# Fitting a minibinder to a bacterial glutaredoxin

How can a binder cover a greasy patch without leaving the polar groups around it unpaired? This site on a bacterial glutaredoxin poses that problem: tryptophan, proline, leucine and isoleucine lie among acidic side chains and exposed backbone. A 77-residue minibinder meets it mainly with its second and third helices.

Target sequence: MAPRAESAGSATRPGPDSNPIREAIEQVISENRVILFMKGTPEAPACGFSARTVAALQALEVPFAAVDVLPDARIRAELSLISEWPTIPQLFVGGQLIGGCDIVCEMYESGELEQALR

Starting binder: SEEEEEEAEALAQAERAEIDRALEGVLSPEERERFFRQFRRRYRRRYRRGAGLSPAARRRSLERFPRLAIREVLSAQ

The predicted pose of the binder on its target:
């Protein structure tokens, strides 16, 4: 069957408040003081940007939660809307987006990352 | 203070043209608008955190931030 010509129109209202992926992301951000959304895991990063971000956090010996976005593409899609930031990795501290690889690494070298993580 | 928040916002807004120029063709117009909204929030936070720095150090920190934010996007390409 052909797709509907107006599928983006009147039949599609803004989604209901029950978006379980969005809710799960918001919950883990609120429940974890330091959480990193990354490609892969801290033990096996799947890209160099995620690996460098993990290395900065590990060098400071700060505990952090990690979410691998690769197994479920909905995670990255919803995170990008929540954070309004288009790239992975994304580090959240105290519920606030601190930055991705370049910002986190710059803050690590300046000492600002250690201050933000306390 | 309200004056400091107004200054931080004005400085962040002044970066718009360079951000648009750097990310045109990389992010759609809608993606650039979202990026810029979050960029302004992070810029204002960085401005506030820099209140304890010397004026020169604060200026350098704020000048680096837009370039690093842009580089995060370009490096992911």
């Amino acid at each position: 069957m052909a797709p509907r010509a107006e599928s983006a129109g009147s039949a599609t209202r803004p989604g209901p408040d029950s978006n379980p992926i969005r809710e799960a992301i918001e919950q883990v951000i609120s429940e974890n003081r330091v959480i990193l959304f990354m490609k892969g895991t801290p033990e096996a990063p799947a890209c160099g940007f995620s690996a460098r971000t993990v290395a900065a956090l590990q060098a400071l010996e700060v505990p952090f939660a990690a979410v691998d976005v690769l197994p479920d593409a909905r995670i990255r899609a919803e995170l990008s809307l929540i954070s309004e930031w288009p790239t992975i990795p994304q580090l959240f501290v105290g519920g606030q987006l601190i930055g991705g690889c370049d910002i986190v690494c710059e803050m690590y070298e300046s000492g600002e990352l250690e201050q933000a993580l306390r | 203070s309200e004056e400091e928040e107004e200054e931080a916002e004005a400085l962040a807004q002044a970066e718009r043209a360079e951000i648009d120029r750097a990310l045109e063709g990389v992010l759609s117009p809608e993606e650039r608008e979202r990026f810029f909204r979050q960029f302004r929030r992070r810029y204002r936070r960085r401005y506030r955190r820099g209140a304890g720095l010397s004026p020169a150090a604060r200026r350098r920190s704020l000048e680096r931030f837009p370039r690093l934010a842009i580089r995060e996007v370009l490096s992911a390409q």

All structures and outcomes here come from computational prediction, and none is measured. Each variant is compared with the parent sequence, meaning the best design so far.

## 1. L68M

Does L68M tighten or loosen binding? It loosens it, according to the prediction.

Leu68, on binder helix 3, rests against the target's Ile103 and Glu106. With methionine, the complex has no reliable modelled arrangement. A branched leucine may fit here better than a longer, more flexible chain.

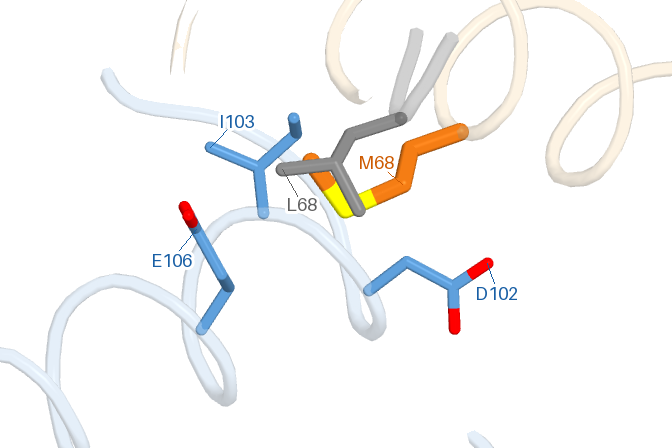
L68M beside target Asp102, Ile103 and Glu106, with the old side chain gray, the new one orange and target residues blue. In every panel, a dashed line is a polar contact in that particular model; the text goes by what most predictions agree on, which may be fewer bonds.

## 2. R34Y

Is R34Y worth synthesizing for tighter binding? No, it is expected to bind far worse.

Arg34, on binder helix 2, lies against the target's Leu81 and Glu84. The tyrosine variant cannot be placed with confidence. Arginine offers a pliable chain and a positive charge near that glutamate, and a rigid, neutral ring probably replaces neither.

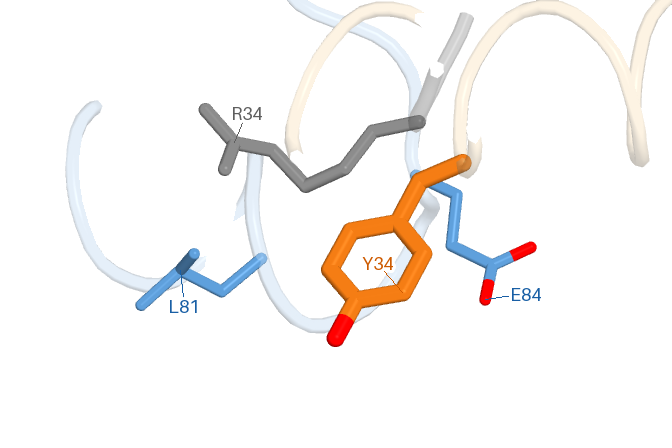
R34Y with target Leu81 and Glu84.

## 3. F39W

Before F39W goes on the order sheet, does it hurt? Yes, predicted binding suffers.

Phe39, on binder helix 2, only grazes the target's Trp85. A larger ring might seem a way to add contact, but the variant's docking is uncertain. So faint a contact explains little, though tryptophan could disturb the binder's own packing.

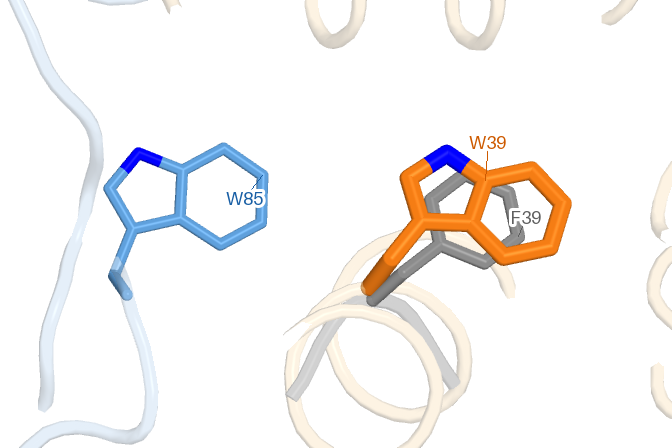
F39W with target Trp85.

## 4. F35E

With F35E, is the hold on the target tighter or looser? Much looser, in the model.

Phe35, on binder helix 2, covers the target's Trp85 and Pro86, a loop surface well suited to an aromatic ring. No dependable complex emerges with glutamate. It likely sacrifices that nonpolar contact while bringing a negative charge near the target's Glu84.

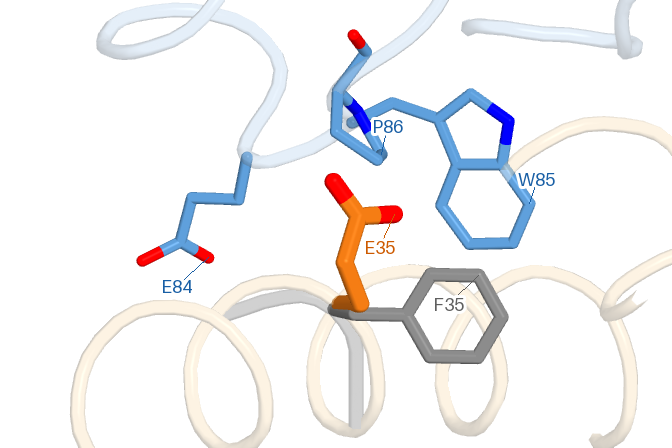
F35E laid onto the parent's pose, with target Glu84, Trp85 and Pro86.

## 5. E72F

Would E72F be worth making? No, its computed binding is far weaker.

Glu72, on binder helix 3, hydrogen-bonds to the target's Trp85 and to the backbone of Gly100, Asp102 and Ile103, where a target helix begins. A carboxylate suits such a spot because a helix's first turn exposes unpaired NH groups. Phenylalanine cannot supply those side-chain bonds, which may be why the variant finds no settled position.

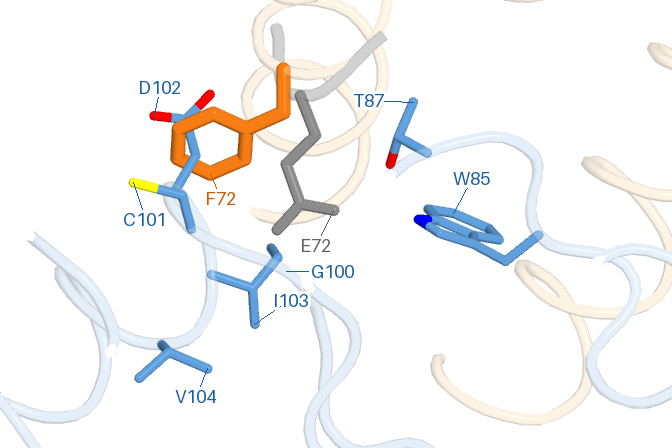
E72F laid onto the parent's pose, with target Trp85, Thr87 and Gly100 through Val104.

## 6. S61H

Does S61H harm binding? Yes, the prediction is for a large loss.

Ser61, on binder helix 3, just brushes the target's Glu112. Histidine could in principle pair with that acid, yet the modelled complex becomes unreliable. The old contact hardly accounts for so large an effect; there may simply be too little room for a ring.

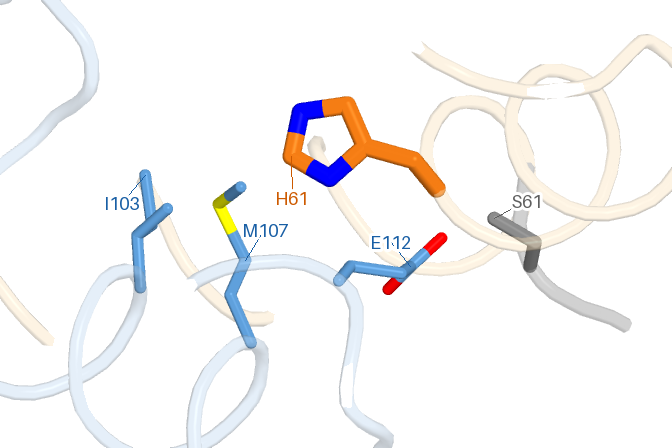
S61H with target Ile103, Met107 and Glu112.

## 7. R49Q

Does R49Q strengthen or weaken binding? Seemingly neither, as the prediction is about the same.

Arg49, on binder helix 2, makes only glancing contact with the target's Met107 and Ala116, and glutamine keeps no consistent contact. The positive charge appears dispensable at this edge of the interface. Without a gain, the parent sequence stays.

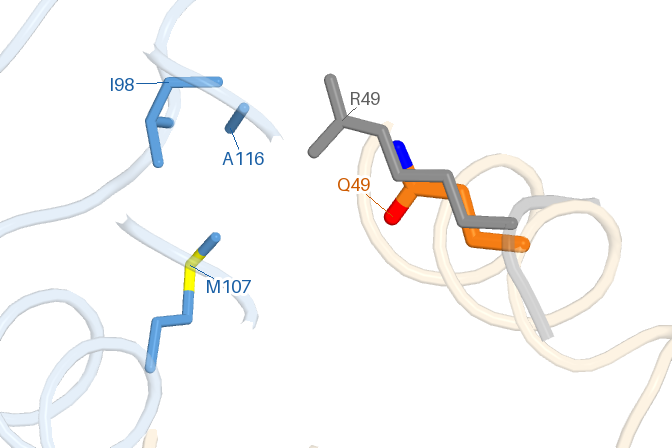
R49Q with target Ile98, Met107 and Ala116.

## 8. R34E

Is R34E a good candidate for synthesis? No, it is predicted to bind much less well.

The binder's Arg34, which lies on target Leu81 and Glu84, now has its charge reversed, and no trustworthy pose results. Repulsion from Glu84 is plausible. Since neutral tyrosine also fares badly, however, losing arginine's charge or reach may be the shared cause.

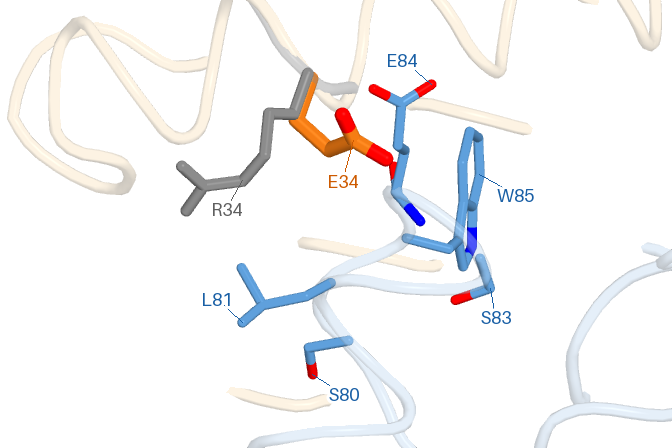
R34E laid onto the parent's pose, with target Ser80, Leu81, Ser83, Glu84 and Trp85.

## 9. F65L

Does F65L cost any affinity? Yes, a great deal of predicted affinity.

Phe65, on binder helix 3, presses against the target's Ile103. Leucine is also hydrophobic, but its variant has no well-defined placement. The position seems to need the size or flat face of the ring as well as its nonpolar character.

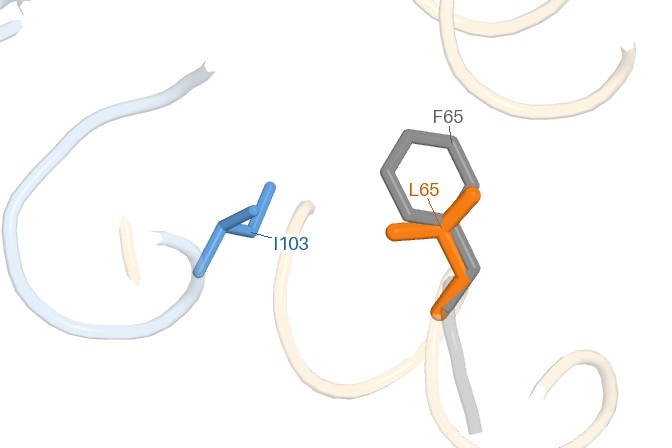
F65L with target Ile103.

## 10. E72S

Does E72S tighten or loosen the complex? It loosens it greatly, by the computed result.

Serine can form hydrogen bonds, but it is uncharged and much shorter than the binder's Glu72. It probably cannot span the gap to the target's Trp85 and the backbone around Asp102, and the binding geometry is left in doubt.

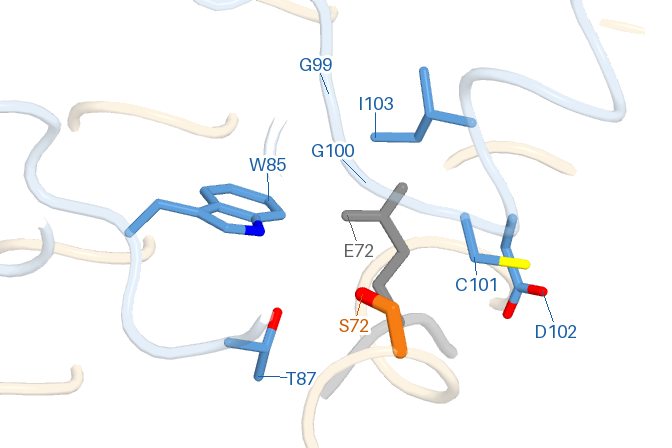
E72S with target Trp85, Thr87 and Gly99 through Ile103.

## 11. E72H

Is E72H worth ordering for a tighter binder? No, far weaker binding is expected.

Histidine gives binder position 72 more reach than serine and remains polar, yet no convincing complex appears. Its ring presumably cannot imitate a carboxylate, whose oxygens accept hydrogen bonds from the target's tryptophan and backbone together.

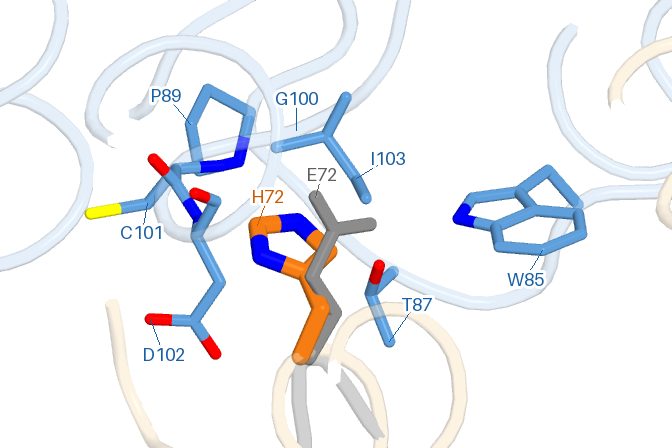
E72H laid onto the parent's pose, with target Trp85, Thr87, Pro89 and Gly100 through Ile103.

## 12. E72V

Does E72V damage binding? Yes, severely, in the prediction.

The binder's Glu72 also nestles against target Gly100, Asp102 and Ile103, and valine might preserve some of that packing. Its pose is nonetheless unresolved. Aromatic, small polar and aliphatic replacements all lose heavily, pointing to the missing carboxylate as the common cause.

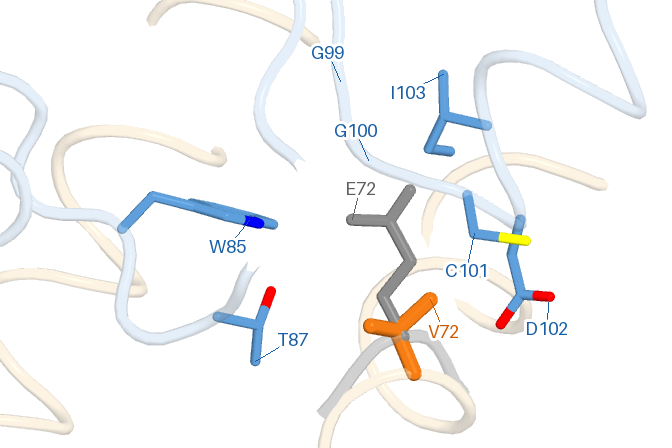
E72V laid onto the parent's pose, with target Trp85, Thr87 and Gly99 through Ile103.

## 13. R49L

Is binding firmer or weaker with R49L? Weaker, as modelled.

Leucine might seem a match for the target's Met107 and Ala116, which binder Arg49 skims, but the variant is not placed reliably. Glutamine is tolerated here, so lost charge alone is an unlikely cause. This peripheral position may prefer a polar side chain.

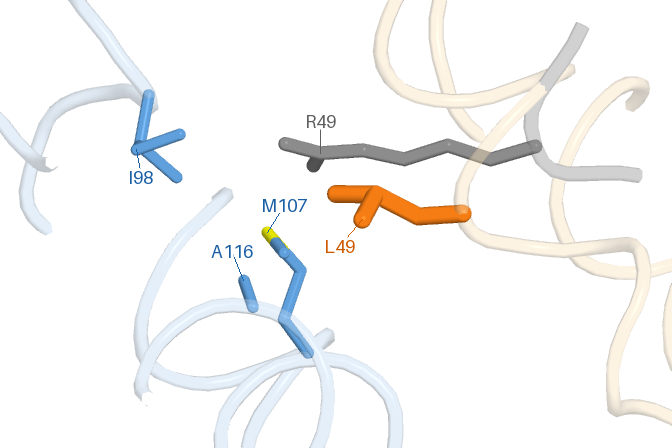
R49L with target Ile98, Met107 and Ala116.

## 14. R45A

Is R45A worth synthesizing? Likely so, because predicted binding improves.

Arg45, on binder helix 2, leans on the target's Gln96 and hydrogen-bonds to it and to the backbone of Leu97. Alanine has no persistent target contact, so the contacts do not explain the gain. Perhaps those bonds fail to repay the cost of immobilizing arginine, while alanine favors the helix and eases a crowd of positive charges. R45A joins the parent sequence.

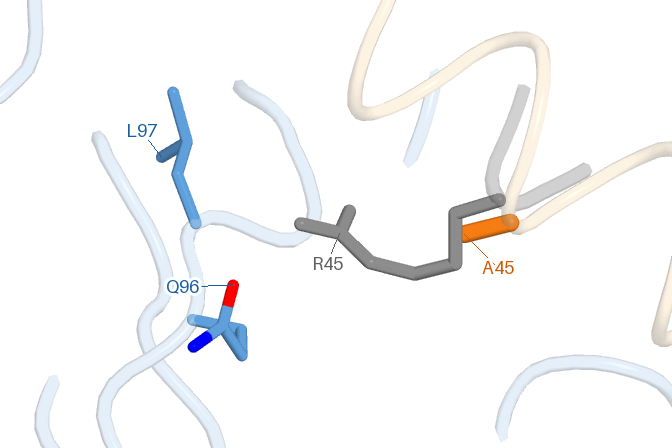
R45A with target Gln96 and Leu97.

## 15. R34Y with Ala45 in place

Does R34Y hurt the updated parent sequence? Yes, predicted binding falls sharply.

The binder's Arg34 now rests on the target's Glu84 alone, and tyrosine again leaves the docking uncertain. The same result on both backgrounds suggests that arginine's position beside the acid matters more than its contact with target Leu81.

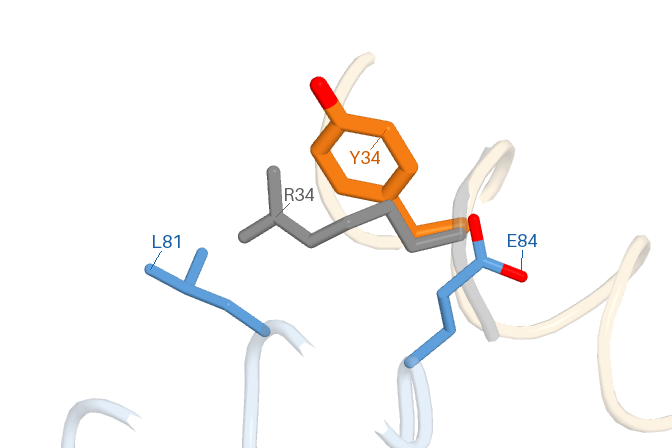
R34Y on the Ala45 background, with target Leu81 and Glu84.

## 16. Q38Y

Does Q38Y tighten or loosen binding? The model has it far looser.

Gln38, on binder helix 2, fits against the target's Glu84, Trp85 and Leu97 and hydrogen-bonds to the backbone of Ser83. Tyrosine yields no secure pose. Its ring is probably too bulky for a space that the slender amide already fills.

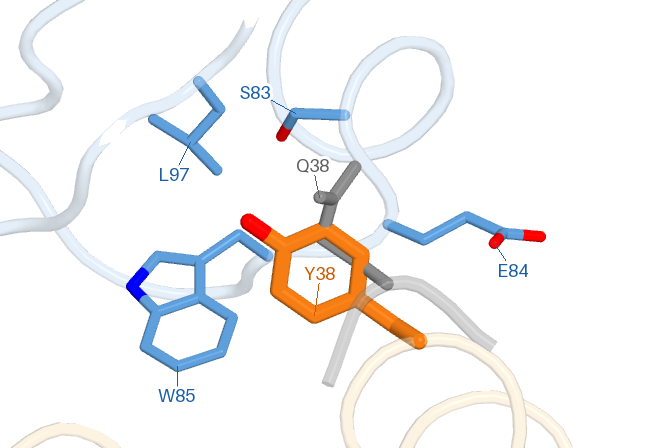
Q38Y with target Ser83, Glu84, Trp85 and Leu97.

## 17. R42M

Is R42M worth making for tighter binding? Yes, it is predicted to bind far better.

Arg42, on binder helix 2, lies across the target's Trp85 and Leu97 and hydrogen-bonds to the backbone of Ile98. Methionine gives up that bond but keeps the packing. It plausibly covers this hydrophobic patch without the cost of partly burying a charge.

Elsewhere, binder Arg49 settles against target Ala116, binder Arg64 gains a salt bridge to target Glu112, and binder Leu68 meets target Asp102. Binder Gln38 loses its hydrogen bond to target Ser83. R42M is carried forward.

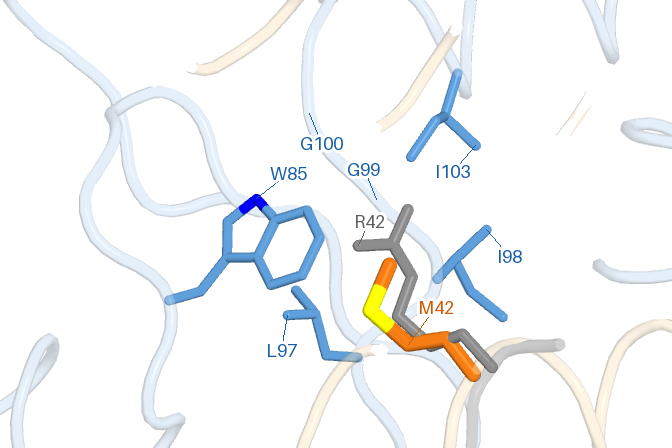
R42M with target Trp85, Leu97 through Gly100, and Ile103.

## What this target asks of a binder

The best design combines R45A and R42M. Its interface is modelled with confidence, and its predicted binding is far better than that of the start.

Final binder: SEEEEEEAEALAQAERAEIDRALEGVLSPEERERFFRQFRRMYRARYRRGAGLSPAARRRSLERFPRLAIREVLSAQ

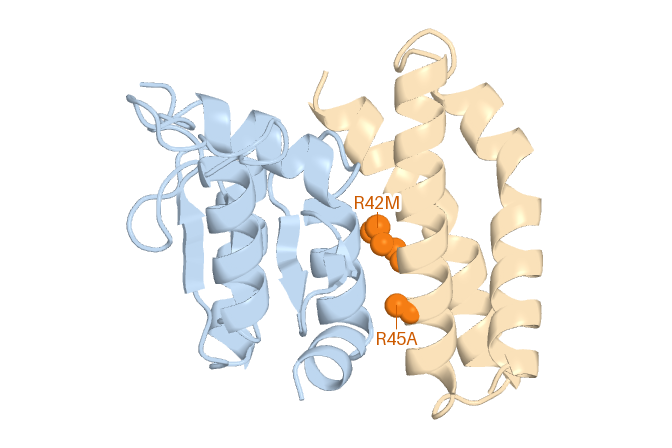
The final complex, with the target pale blue, the binder pale orange and the side chains that differ from the start as orange spheres.

The predictions favor a closely fitted nonpolar center. Binder Phe35 covers target Trp85 and Pro86, Met42 covers Trp85 and Leu97, and Phe65 meets Ile103. Leucine is preferred to methionine at binder position 68, and slim glutamine to tyrosine at 38. They also strongly favor glutamate at 72, bonded to the target's Trp85 and its backbone from Gly100 to Ile103.

Around that center, the models pair positive side chains with the target's acids. Binder Arg34, Arg37 and Arg41 attend Glu84, Arg46 and Arg64 bridge to Glu106 and Glu112, and Arg71 bridges to Asp102. Of these arginines, only Arg34 is tested by mutation. Where arginine instead meets neutral surface, at binder positions 42 and 45, methionine and alanine respectively are favored, even at the price of hydrogen bonds.

The predictions discourage replacing the binder's Glu72 or Arg34, putting an acid at 35, shrinking Phe65, placing leucine at 49, and introducing bulkier rings at 38, 39 or 61.